# Fitting a minibinder to the NUDIX enzyme YjhB

A protein surface that mixes charged, polar and nonpolar groups poses a problem of balance. A binder gains by shielding hydrocarbon from water, but pays for any polar group that it buries without a partner. The site considered here, on the bacterial ADP-ribose pyrophosphatase YjhB of the NUDIX family, is such a surface: glutamates, arginines and threonines lie among aliphatic side chains, spread over helices, strands and loops.

Target sequence: MKPTVSCVFVCHDGAGRILLAKRSEQARDEPGTWDCGAGALEFGETFEAAVTREVIEEYTAVPQAIEELGVRNVLREDPPSHWVAVIFAVRVDPAEVRIGEPHKFDALTWCTPDDLPSPRHSQLDATLALLHW

Starting sequence of the 72-residue minibinder: SEVEAAVRELVAEAEKDEEATLPEAALEVLRQLQKRGLLDDRTLVSRENLAIARRVMRALRAAREERERRRQ

Structure prediction before any mutation:
């Protein structure tokens, strides 16, 4: 098996709040957990183009700024899998934000990193640890 | 401008499919702008391209709000 590249994006308002979405009960993994956005990198896309497309798809919003935060290897056992997560902070206008994919997400919330909803996706805390603001 | 006229035209055309979601319509308009050479087709995202995308999104939202008002 080969690793998969995912673009992970933490949308924020530029004033200390981040956007989280509650994964649908129909989600393939970790249903009902709160997570930031993510999508697979498509052939021929740069990271910034992929993030822009995904933010439009998931949240109906257009990025105002995109900042690369880092890269994580996510390795799992049973079954084995390997994700390369390229992680971004993405500033958006909260007034533009809606659920773009209502079959994938049940709810949105704006929160601060020190007052997060529960339960959370298993990778979210590690992603948020890369924020520097 | 040429971009402003194209956005108006392409939004009107995309909105003929009333079953398209807002993201689907937006990405279709952006693809058509790219095909016409009015949006950079590179994989890099520029400040100008993001501004065009915001204009497209605003135009689609306005069209959908007007459609909703007419239904009431």
């Amino acid at each position: 098996m080969k690793p998969t590249v995912s673009c992970v994006f933490v949308c924020h308002d530029g004033a200390g709040r981040i956007l989280l979405a509650k994964r649908s009960e129909q989600a393939r993994d970790e249903p009902g957990t709160w997570d930031c956005g993510a999508g697979a990198l498509e052939f021929g896309e740069t990271f910034e183009a992929a993030v822009t497309r995904e933010v439009i798809e998931e949240y109906t919003a257009v990025p105002q700024a995109i900042e690369e935060l880092g890269v994580r290897n996510v390795l799992r056992e049973d079954p084995p899998s390997h994700w390369v997560a390229v992680i971004f902070a993405v500033r958006v206008d909260p007034a533009e934000v809606r659920i773009g994919e209502p079959h994938k997400f049940d709810a949105l919330t704006w929160c601060t990193p020190d007052d997060l909803p529960s339960p959370r996706h298993s990778q979210l805390d590690a992603t948020l640890a890369l924020l520097h603001w | 401008s040429e971009v402003e006229a194209a956005v108006r035209e392409l939004v009107a055309e995309a909105e003929k499919d009333e079953e398209a979601t807002l993201p689907e319509a937006a990405l279709e308009v952006l693809r058509q702008l790219q095909k016409r050479g009015l949006l950079d087709d590179r994989t890099l995202v520029s400040r100008e391209n993001l501004a065009i995308a915001r204009r497209v999104m605003r135009a689609l939202r306005a069209a959908r709000e007007e459609r909703e008002r007419r239904r009431q």

All structures, and all verdicts on whether binding rises, falls or holds, are computed rather than measured. Each variant is made from, and compared with, the best design so far, called the reference. Mutations are always in the binder, and target residues are identified as such.

## 1. A53L

The A53L mutation is predicted to be affinity-neutral. It enlarges a side chain in helix 3, but neither the starting design nor the variant can be placed reliably on the target, so there are no contacts to compare. The starting design remains the reference.

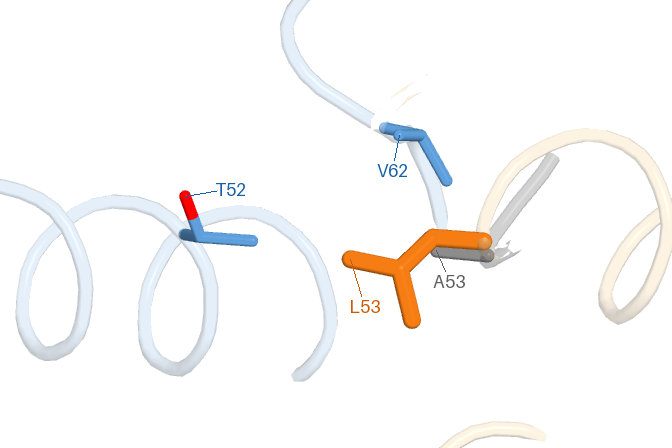
A53L is shown with target T52 and V62, with the old side chain in gray, the new one in orange and target residues in blue. These views use one predicted model apiece and draw its polar contacts as dashes; a bond that most other predictions lack is treated as absent in the text.

## 2. D41L/R47E

If D41L/R47E is tested, it is expected to come out far ahead of the reference. The binder now adopts a well-defined pose, in which loop residue L41 grazes target A49, while E47 in helix 3 makes no lasting contact. Removing a carboxylate near a glutamate-rich surface may relieve repulsion, but these sparse contacts explain little, and neither mutation can be credited alone. Both are carried forward in the new reference.

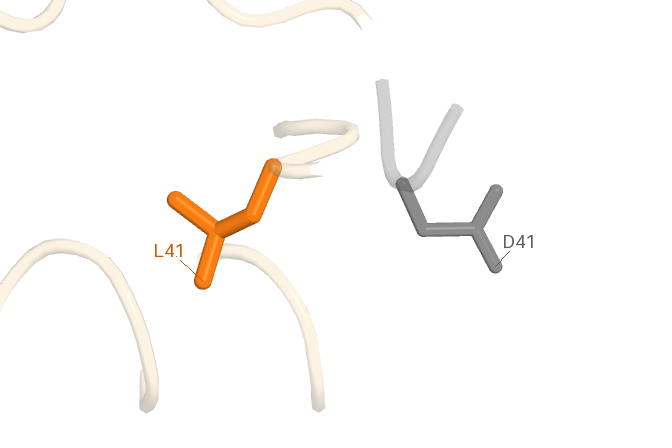
D41L is shown with the old binder laid onto the new pose and no target residue near enough to draw.

## 3. A53L

With A53L made in this new reference, the binder is expected to bind far less tightly. A53 packs against target V62, and leucine leaves the complex without a dependable pose. The methyl group probably occupies a space too tight for a branched chain. The same mutation may have seemed harmless in variant 1 because there was no settled interface to disturb. Alanine stays.

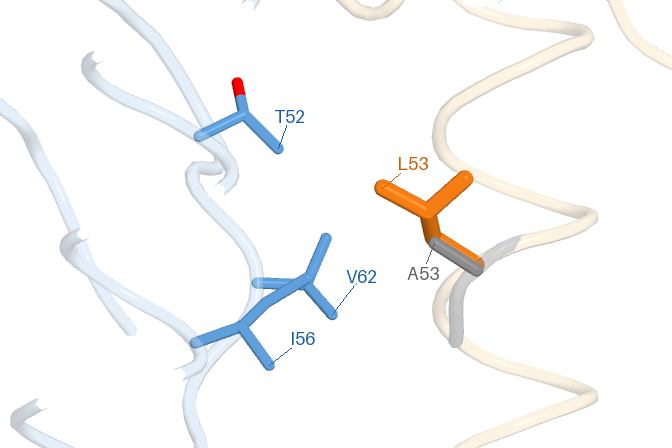
A53L is shown with target T52, I56 and V62.

## 4. A53Y

The A53Y variant is likely to bind the target far less avidly than the reference. Once again, the contact between alanine and target V62 gives way to an uncertain pose. An aromatic ring fares no better than an aliphatic chain, which suggests that bulk is the difficulty. The reference is unchanged.

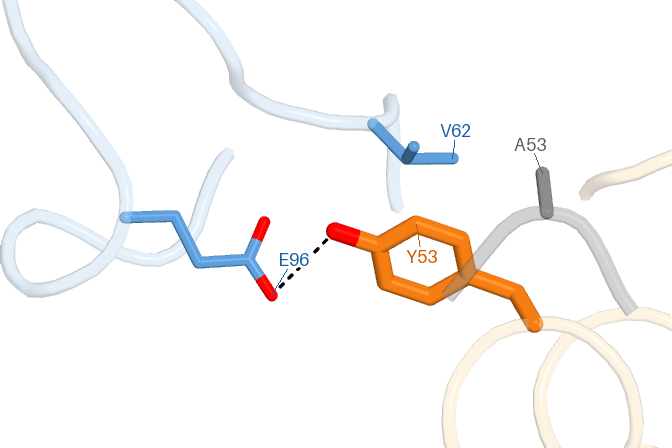
A53Y is shown with target V62 and E96.

## 5. L22H

The predicted outcome of L22H for engagement of the target is a large loss. L22, in helix 2, rests against target T60, whereas histidine hardly reaches it. Leucine presumably suits the threonine methyl group better than a flat, polar imidazole does. A new contact between binder M57 and target I56 does not compensate, and L22 is kept.

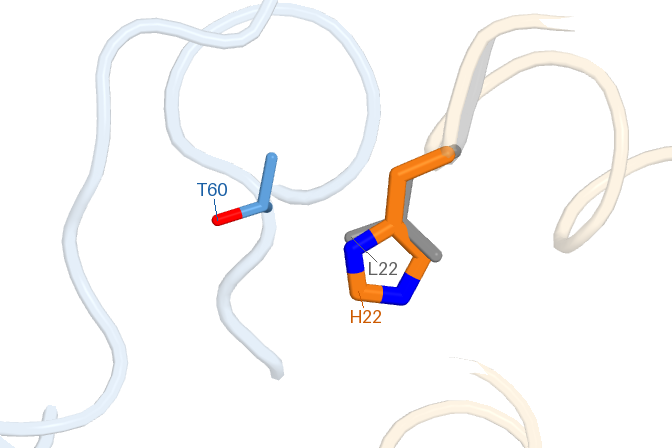
L22H is shown with target T60.

## 6. L44S

For the binder in complex with the target, L44S is computed to be an affinity-enhancing change. The loop leucine packs against target T52, while serine only brushes target T46. Nearby, binder R42 gains a hydrogen bond to the backbone of target F43. A small polar residue may let the loop settle more favorably, even at the price of a nonpolar contact. S44 joins the reference.

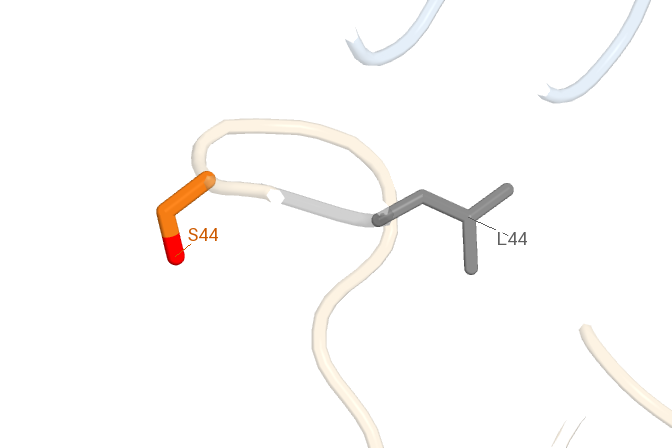
L44S is shown with the old binder superposed on the new pose and no target residue within drawing range.

## 7. V45G/A53L

If V45G/A53L is tested, it is predicted to fall far behind the reference. Loop residue V45 lies against target E48 and A49, and glycine keeps neither contact. L53 still meets target V62, but the surroundings rearrange. Binder L22, P23 and R42 lose contacts with target T60, G100 and F43, respectively, while binder P23, L41 and L50 gain contacts with target I56, A49 and P63.

A53L was already damaging in variant 3, so the cost of glycine cannot be separated out. Neither mutation is kept.

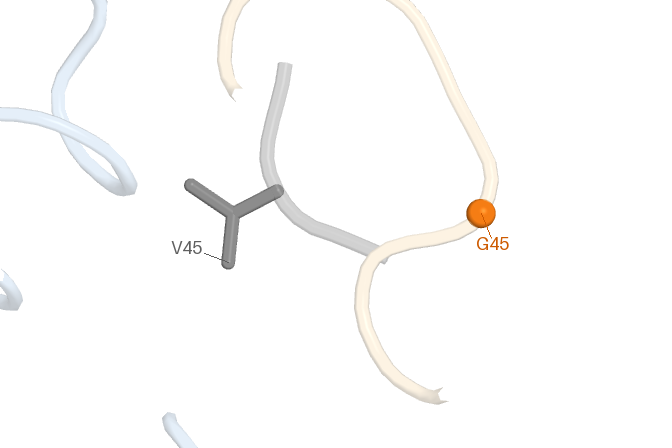
V45G is shown with the old binder laid onto the new pose and no target residue close enough to appear.

## 8. P23T

With P23T, the binder is expected to bind much less tightly. P23, in helix 2, nestles against target E57, T60 and G100. Threonine forms hydrogen bonds to the backbone of target E57 and G100 but packs only against E57. Such bonds largely replace ones already made with water, and here they apparently cannot repay the loss of the rigid, close-fitting ring. Proline stays.

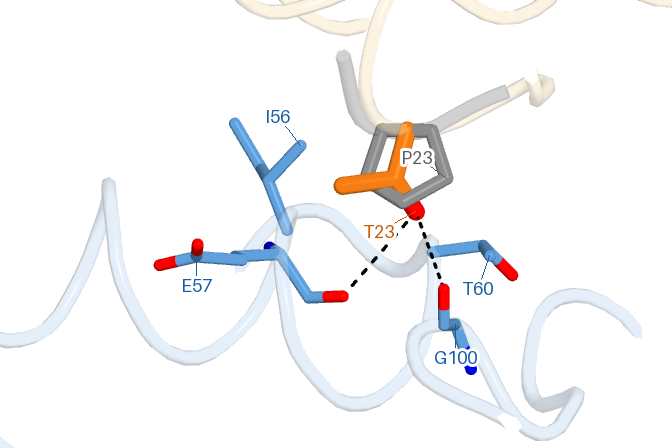
P23T is shown with target I56, E57, T60 and G100.

## 9. P23L

The P23L variant is likely to bind far less avidly than the reference. In place of the proline contacts with target E57, T60 and G100, no reliable pose emerges. Since a polar and a nonpolar replacement both fare badly, the compact shape or backbone constraint of proline probably matters more than hydrophobicity alone. The reference stands.

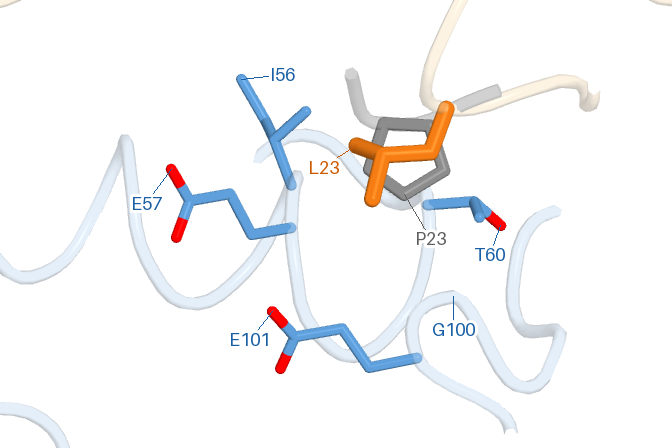
P23L is shown with target I56, E57, T60, G100 and E101.

## 10. R42F

The modelled outcome of R42F for target engagement is a loss. In the reference, loop residue R42 forms a salt bridge with target E42 and a hydrogen bond to the backbone of target F43, while its main chain bonds to that of target T46. Phenylalanine preserves only the main-chain bond. Its ring offers neither a charge nor a hydrogen-bond donor, a plausible disadvantage beside this acidic stretch. R42 is retained.

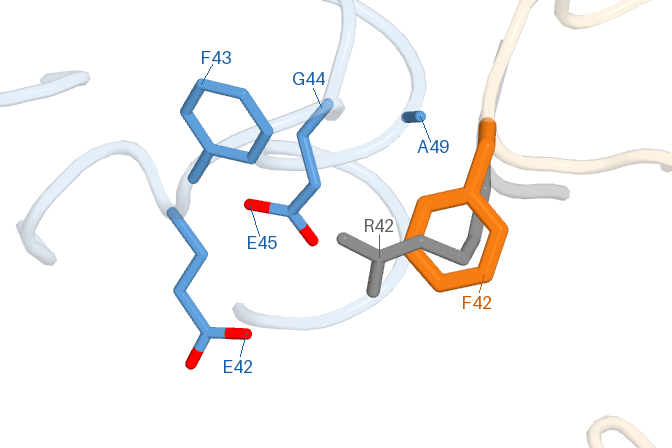
R42F is shown with target E42, F43, G44, E45 and A49.

## 11. L30I

In the modelled complex, L30I is an affinity-enhancing change. Both isomers make only glancing contact with target I56 from helix 2, so the contacts do not explain the gain. Moving the branch point closer to the backbone might adjust the packing of the binder itself. I30 is carried forward into the reference.

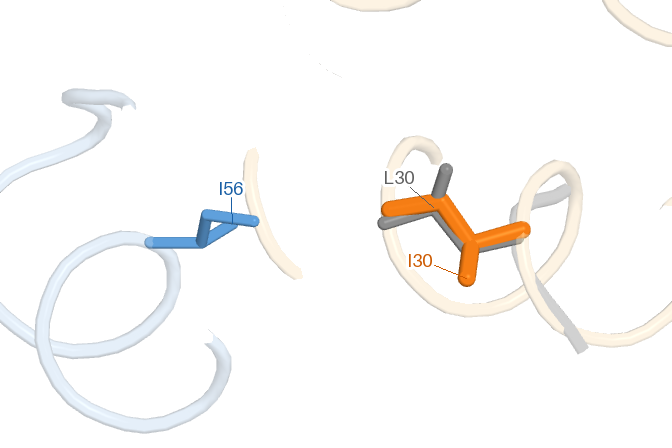
L30I is shown with target I56.

## 12. L50A/R54A

If L50A/R54A is tested, it should come out behind the reference, according to the prediction. Both original helix 3 side chains pack against target V62, and R54 also donates a hydrogen bond to the backbone of target P63. A50 merely skims target V62 and P63, and A54 skims target V62 and E96.

Elsewhere, binder P23 trades target G100 for I56, binder V45 trades target E48 for I66, and the bond from binder R42 to target T46 changes form. Uncovering target V62 is a likely cost, although the share of each mutation is unknown. Neither is adopted.

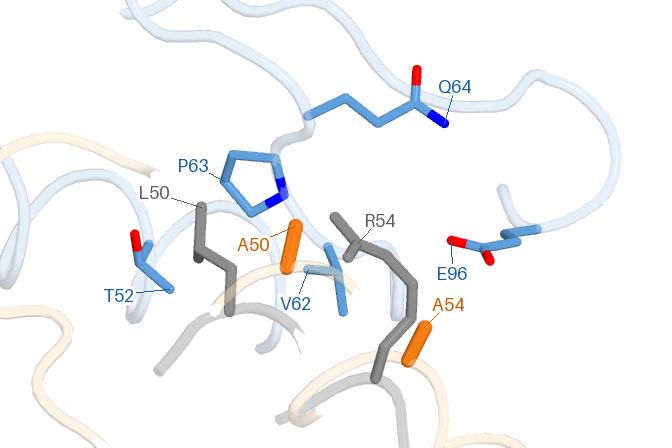
L50A/R54A is shown with target T52, V62, P63, Q64 and E96.

## 13. L41F

With L41F, binding is expected to be much weaker. Leucine lightly touches target A49, whereas phenylalanine packs against target T52, and the neighboring binder R42 loses its main-chain hydrogen bond to target T46. The ring seems to win its contact by displacing the loop. L41 is kept.

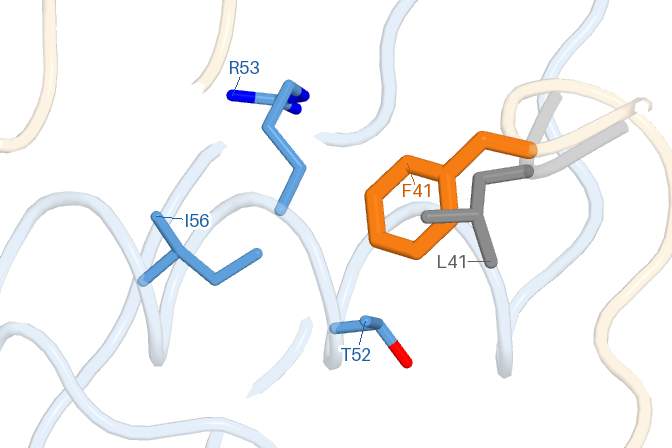
L41F is shown with target T52, R53 and I56.

## 14. V45N

The V45N variant is likely to bind the target far less avidly than the reference. Valine packs against target E48 and A49, but asparagine holds only the E48 contact. The two side chains are similar in size, so polarity is the probable cause: an amide is costly to strip of water and makes a poor partner for an alanine methyl group. Valine stays.

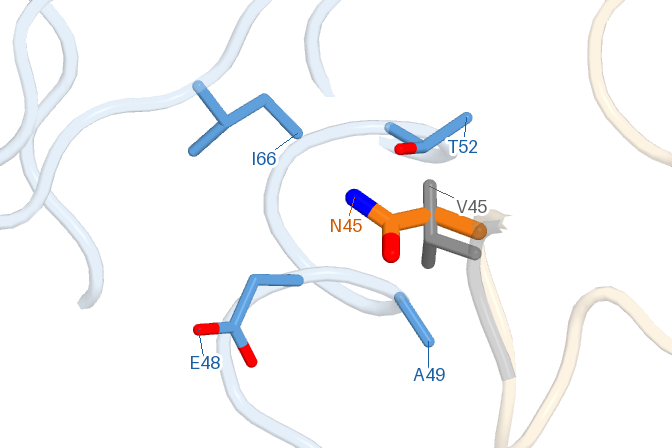
V45N is shown with target E48, A49, T52 and I66.

## 15. L41K

The computed effect of L41K on target engagement is a large loss. Lysine gives up the light contact with target A49 and finds no steady partner, despite the acidic surface. Binder R42 loses its main-chain bond to target T46 and binder V45 leaves target A49, although binder P23 gains target I56. As with phenylalanine, the damage appears to spread along the loop. The reference is unchanged.

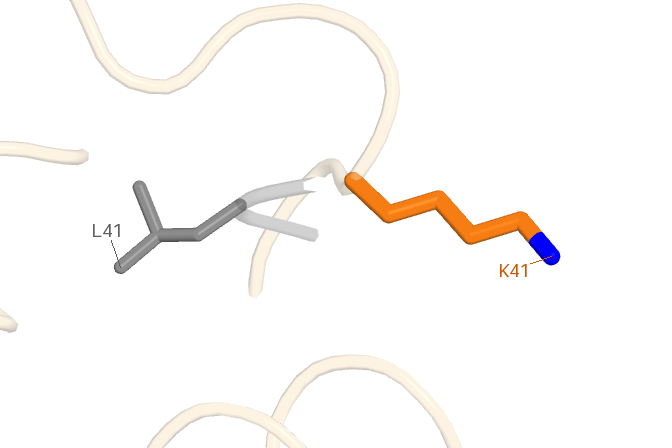
L41K is shown with no target residue near enough to draw.

## 16. L50Y

For the bound complex, L50Y is predicted to be an affinity-reducing change. Tyrosine retains the leucine contact with target V62, adds packing against target T52 and P63, and forms a hydrogen bond to that threonine. These added contacts do not account for the loss, though fitting the ring or desolvating its hydroxyl may carry a cost. L50 is retained.

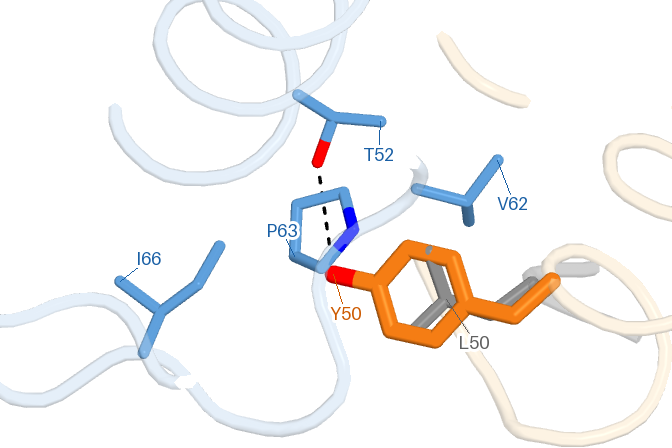
L50Y is shown with target T52, V62, P63 and I66.

## 17. R42Y

If R42Y is tested, it is expected to finish behind the reference. In the current reference, the only steady contact of R42 is its main-chain bond to target T46. Tyrosine keeps this, bonds to the backbone of target F43 and packs against target G44 and E45, so the contacts alone would suggest a gain. Both aromatic replacements remove a positive charge, however, which points to longer-range attraction as a possible benefit of arginine. R42 stays.

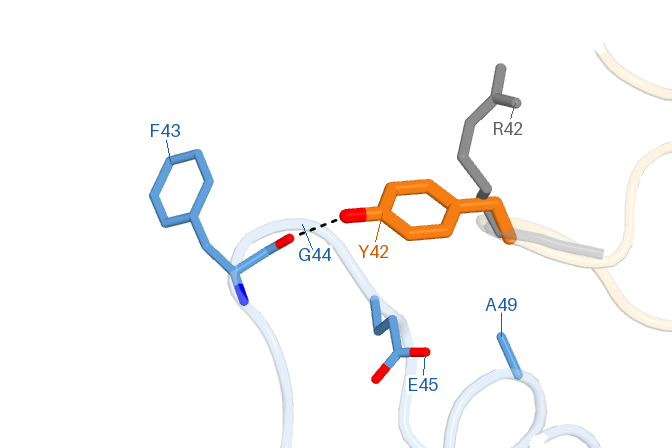
R42Y is shown with target F43, G44, E45 and A49.

## 18. P23D/R61E

With P23D/R61E, the binder is expected to bind far less tightly. D23 keeps the contact with target E57, loses target T60 and G100, and brings a negative charge close to target E101. In helix 3, R61 forms hydrogen bonds to target T60 and to the backbone of target T60 and E96, despite lying near the positive target R98. E61 exchanges these for a salt bridge with that arginine, and binder R54 gains a bond to the backbone of target V62.

Losing proline could suffice to explain the result, so the effect of the charge reversal remains unresolved. Neither mutation is kept.

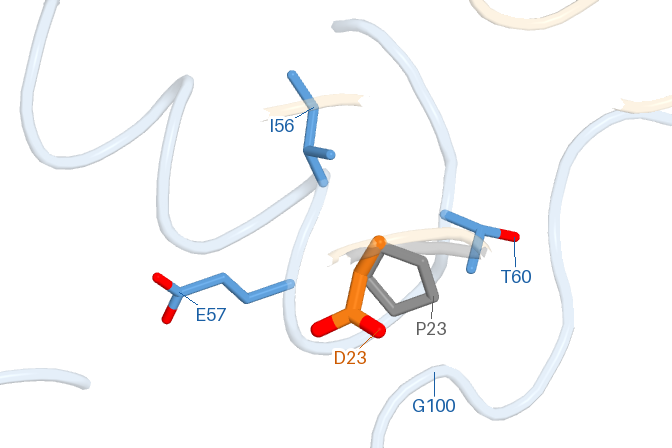
P23D is shown with target I56, E57, T60 and G100.

## 19. L41Y/A53D

The L41Y/A53D variant is likely to bind much less avidly than the reference. Where leucine grazed target A49, Y41 packs against target E48 and A49 and makes a backbone hydrogen bond to target T46. D53 still touches target V62 but places its carboxylate near target E48.

The whole pose shifts. Binder L22, P23 and R42 lose their respective contacts with target T60, G100 and T46, while binder P23 meets target I56 and binder V45 and L50 meet target I66. Bulk in the loop and repulsion from helix 3 may both contribute, and the pair is not adopted.

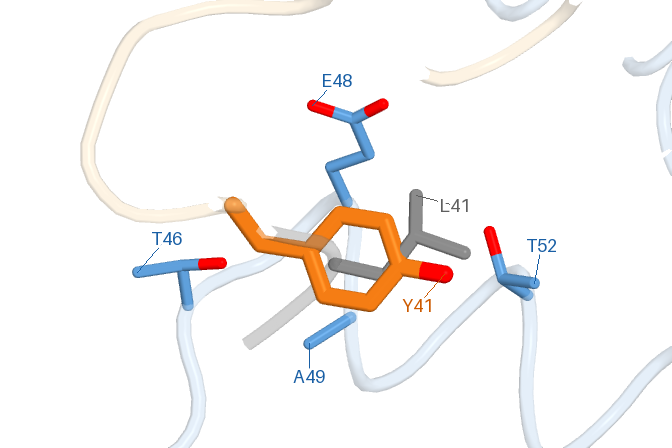
L41Y is shown with target T46, E48, A49 and T52, with the old binder laid onto the new pose.

## What the target asks of a binder

The best design in the series is L30I/D41L/L44S/R47E. It has a confidently modelled interface and is predicted to bind far better than the starting design.

Final sequence: SEVEAAVRELVAEAEKDEEATLPEAALEVIRQLQKRGLLDLRTSVSEENLAIARRVMRALRAAREERERRRQ

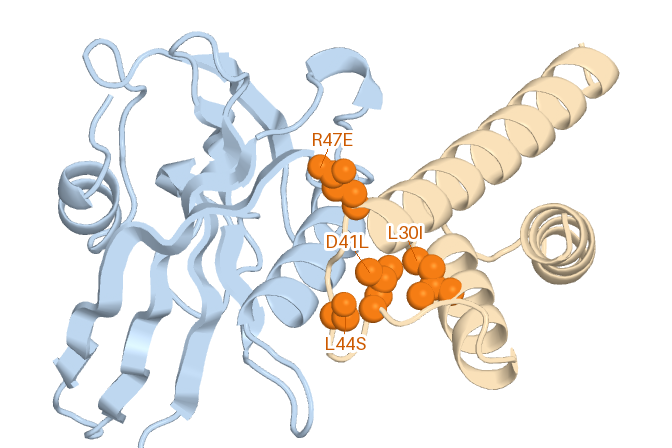
The final complex is shown with the target in pale blue, the binder in pale orange and side chains that differ from the start as orange spheres.

In helix 2, the predictions favor leucine at position 22 against target T60, and proline at 23 against target E57, T60 and G100. Binder L27 packs against target R53, I56 and E57, although no variant tests it. Isoleucine is preferred to leucine at 30, for reasons that remain unclear.

In the loop, they favor leucine at 41, arginine at 42, serine at 44 and nonpolar valine at 45. This combination holds the main chain of binder R42 against target T46 and sets binder V45 on target E48 and A49. Position 41 makes little direct contact, yet tolerates neither phenylalanine nor lysine.

In helix 3, they favor covering target V62 with leucine at 50, a small alanine at 53 and arginine at 54, which also reaches the backbone of target P63. Binder M57 and R61 complete the interface around target T60. The evidence is thinner for M57, which is never varied, and for E47, R54 and R61, whose positions change only in pairs.

The predictions disfavor bulk at 53, aromatic rings at 41, 42 and 50, polar replacements at 22 and 45, and loss of proline at 23. Paired mutations also caution against placing aspartate beside target glutamates. Additional contacts often accompany weaker predicted binding here, so the favored side chain is one that fits while leaving the main interactions of its neighbors intact.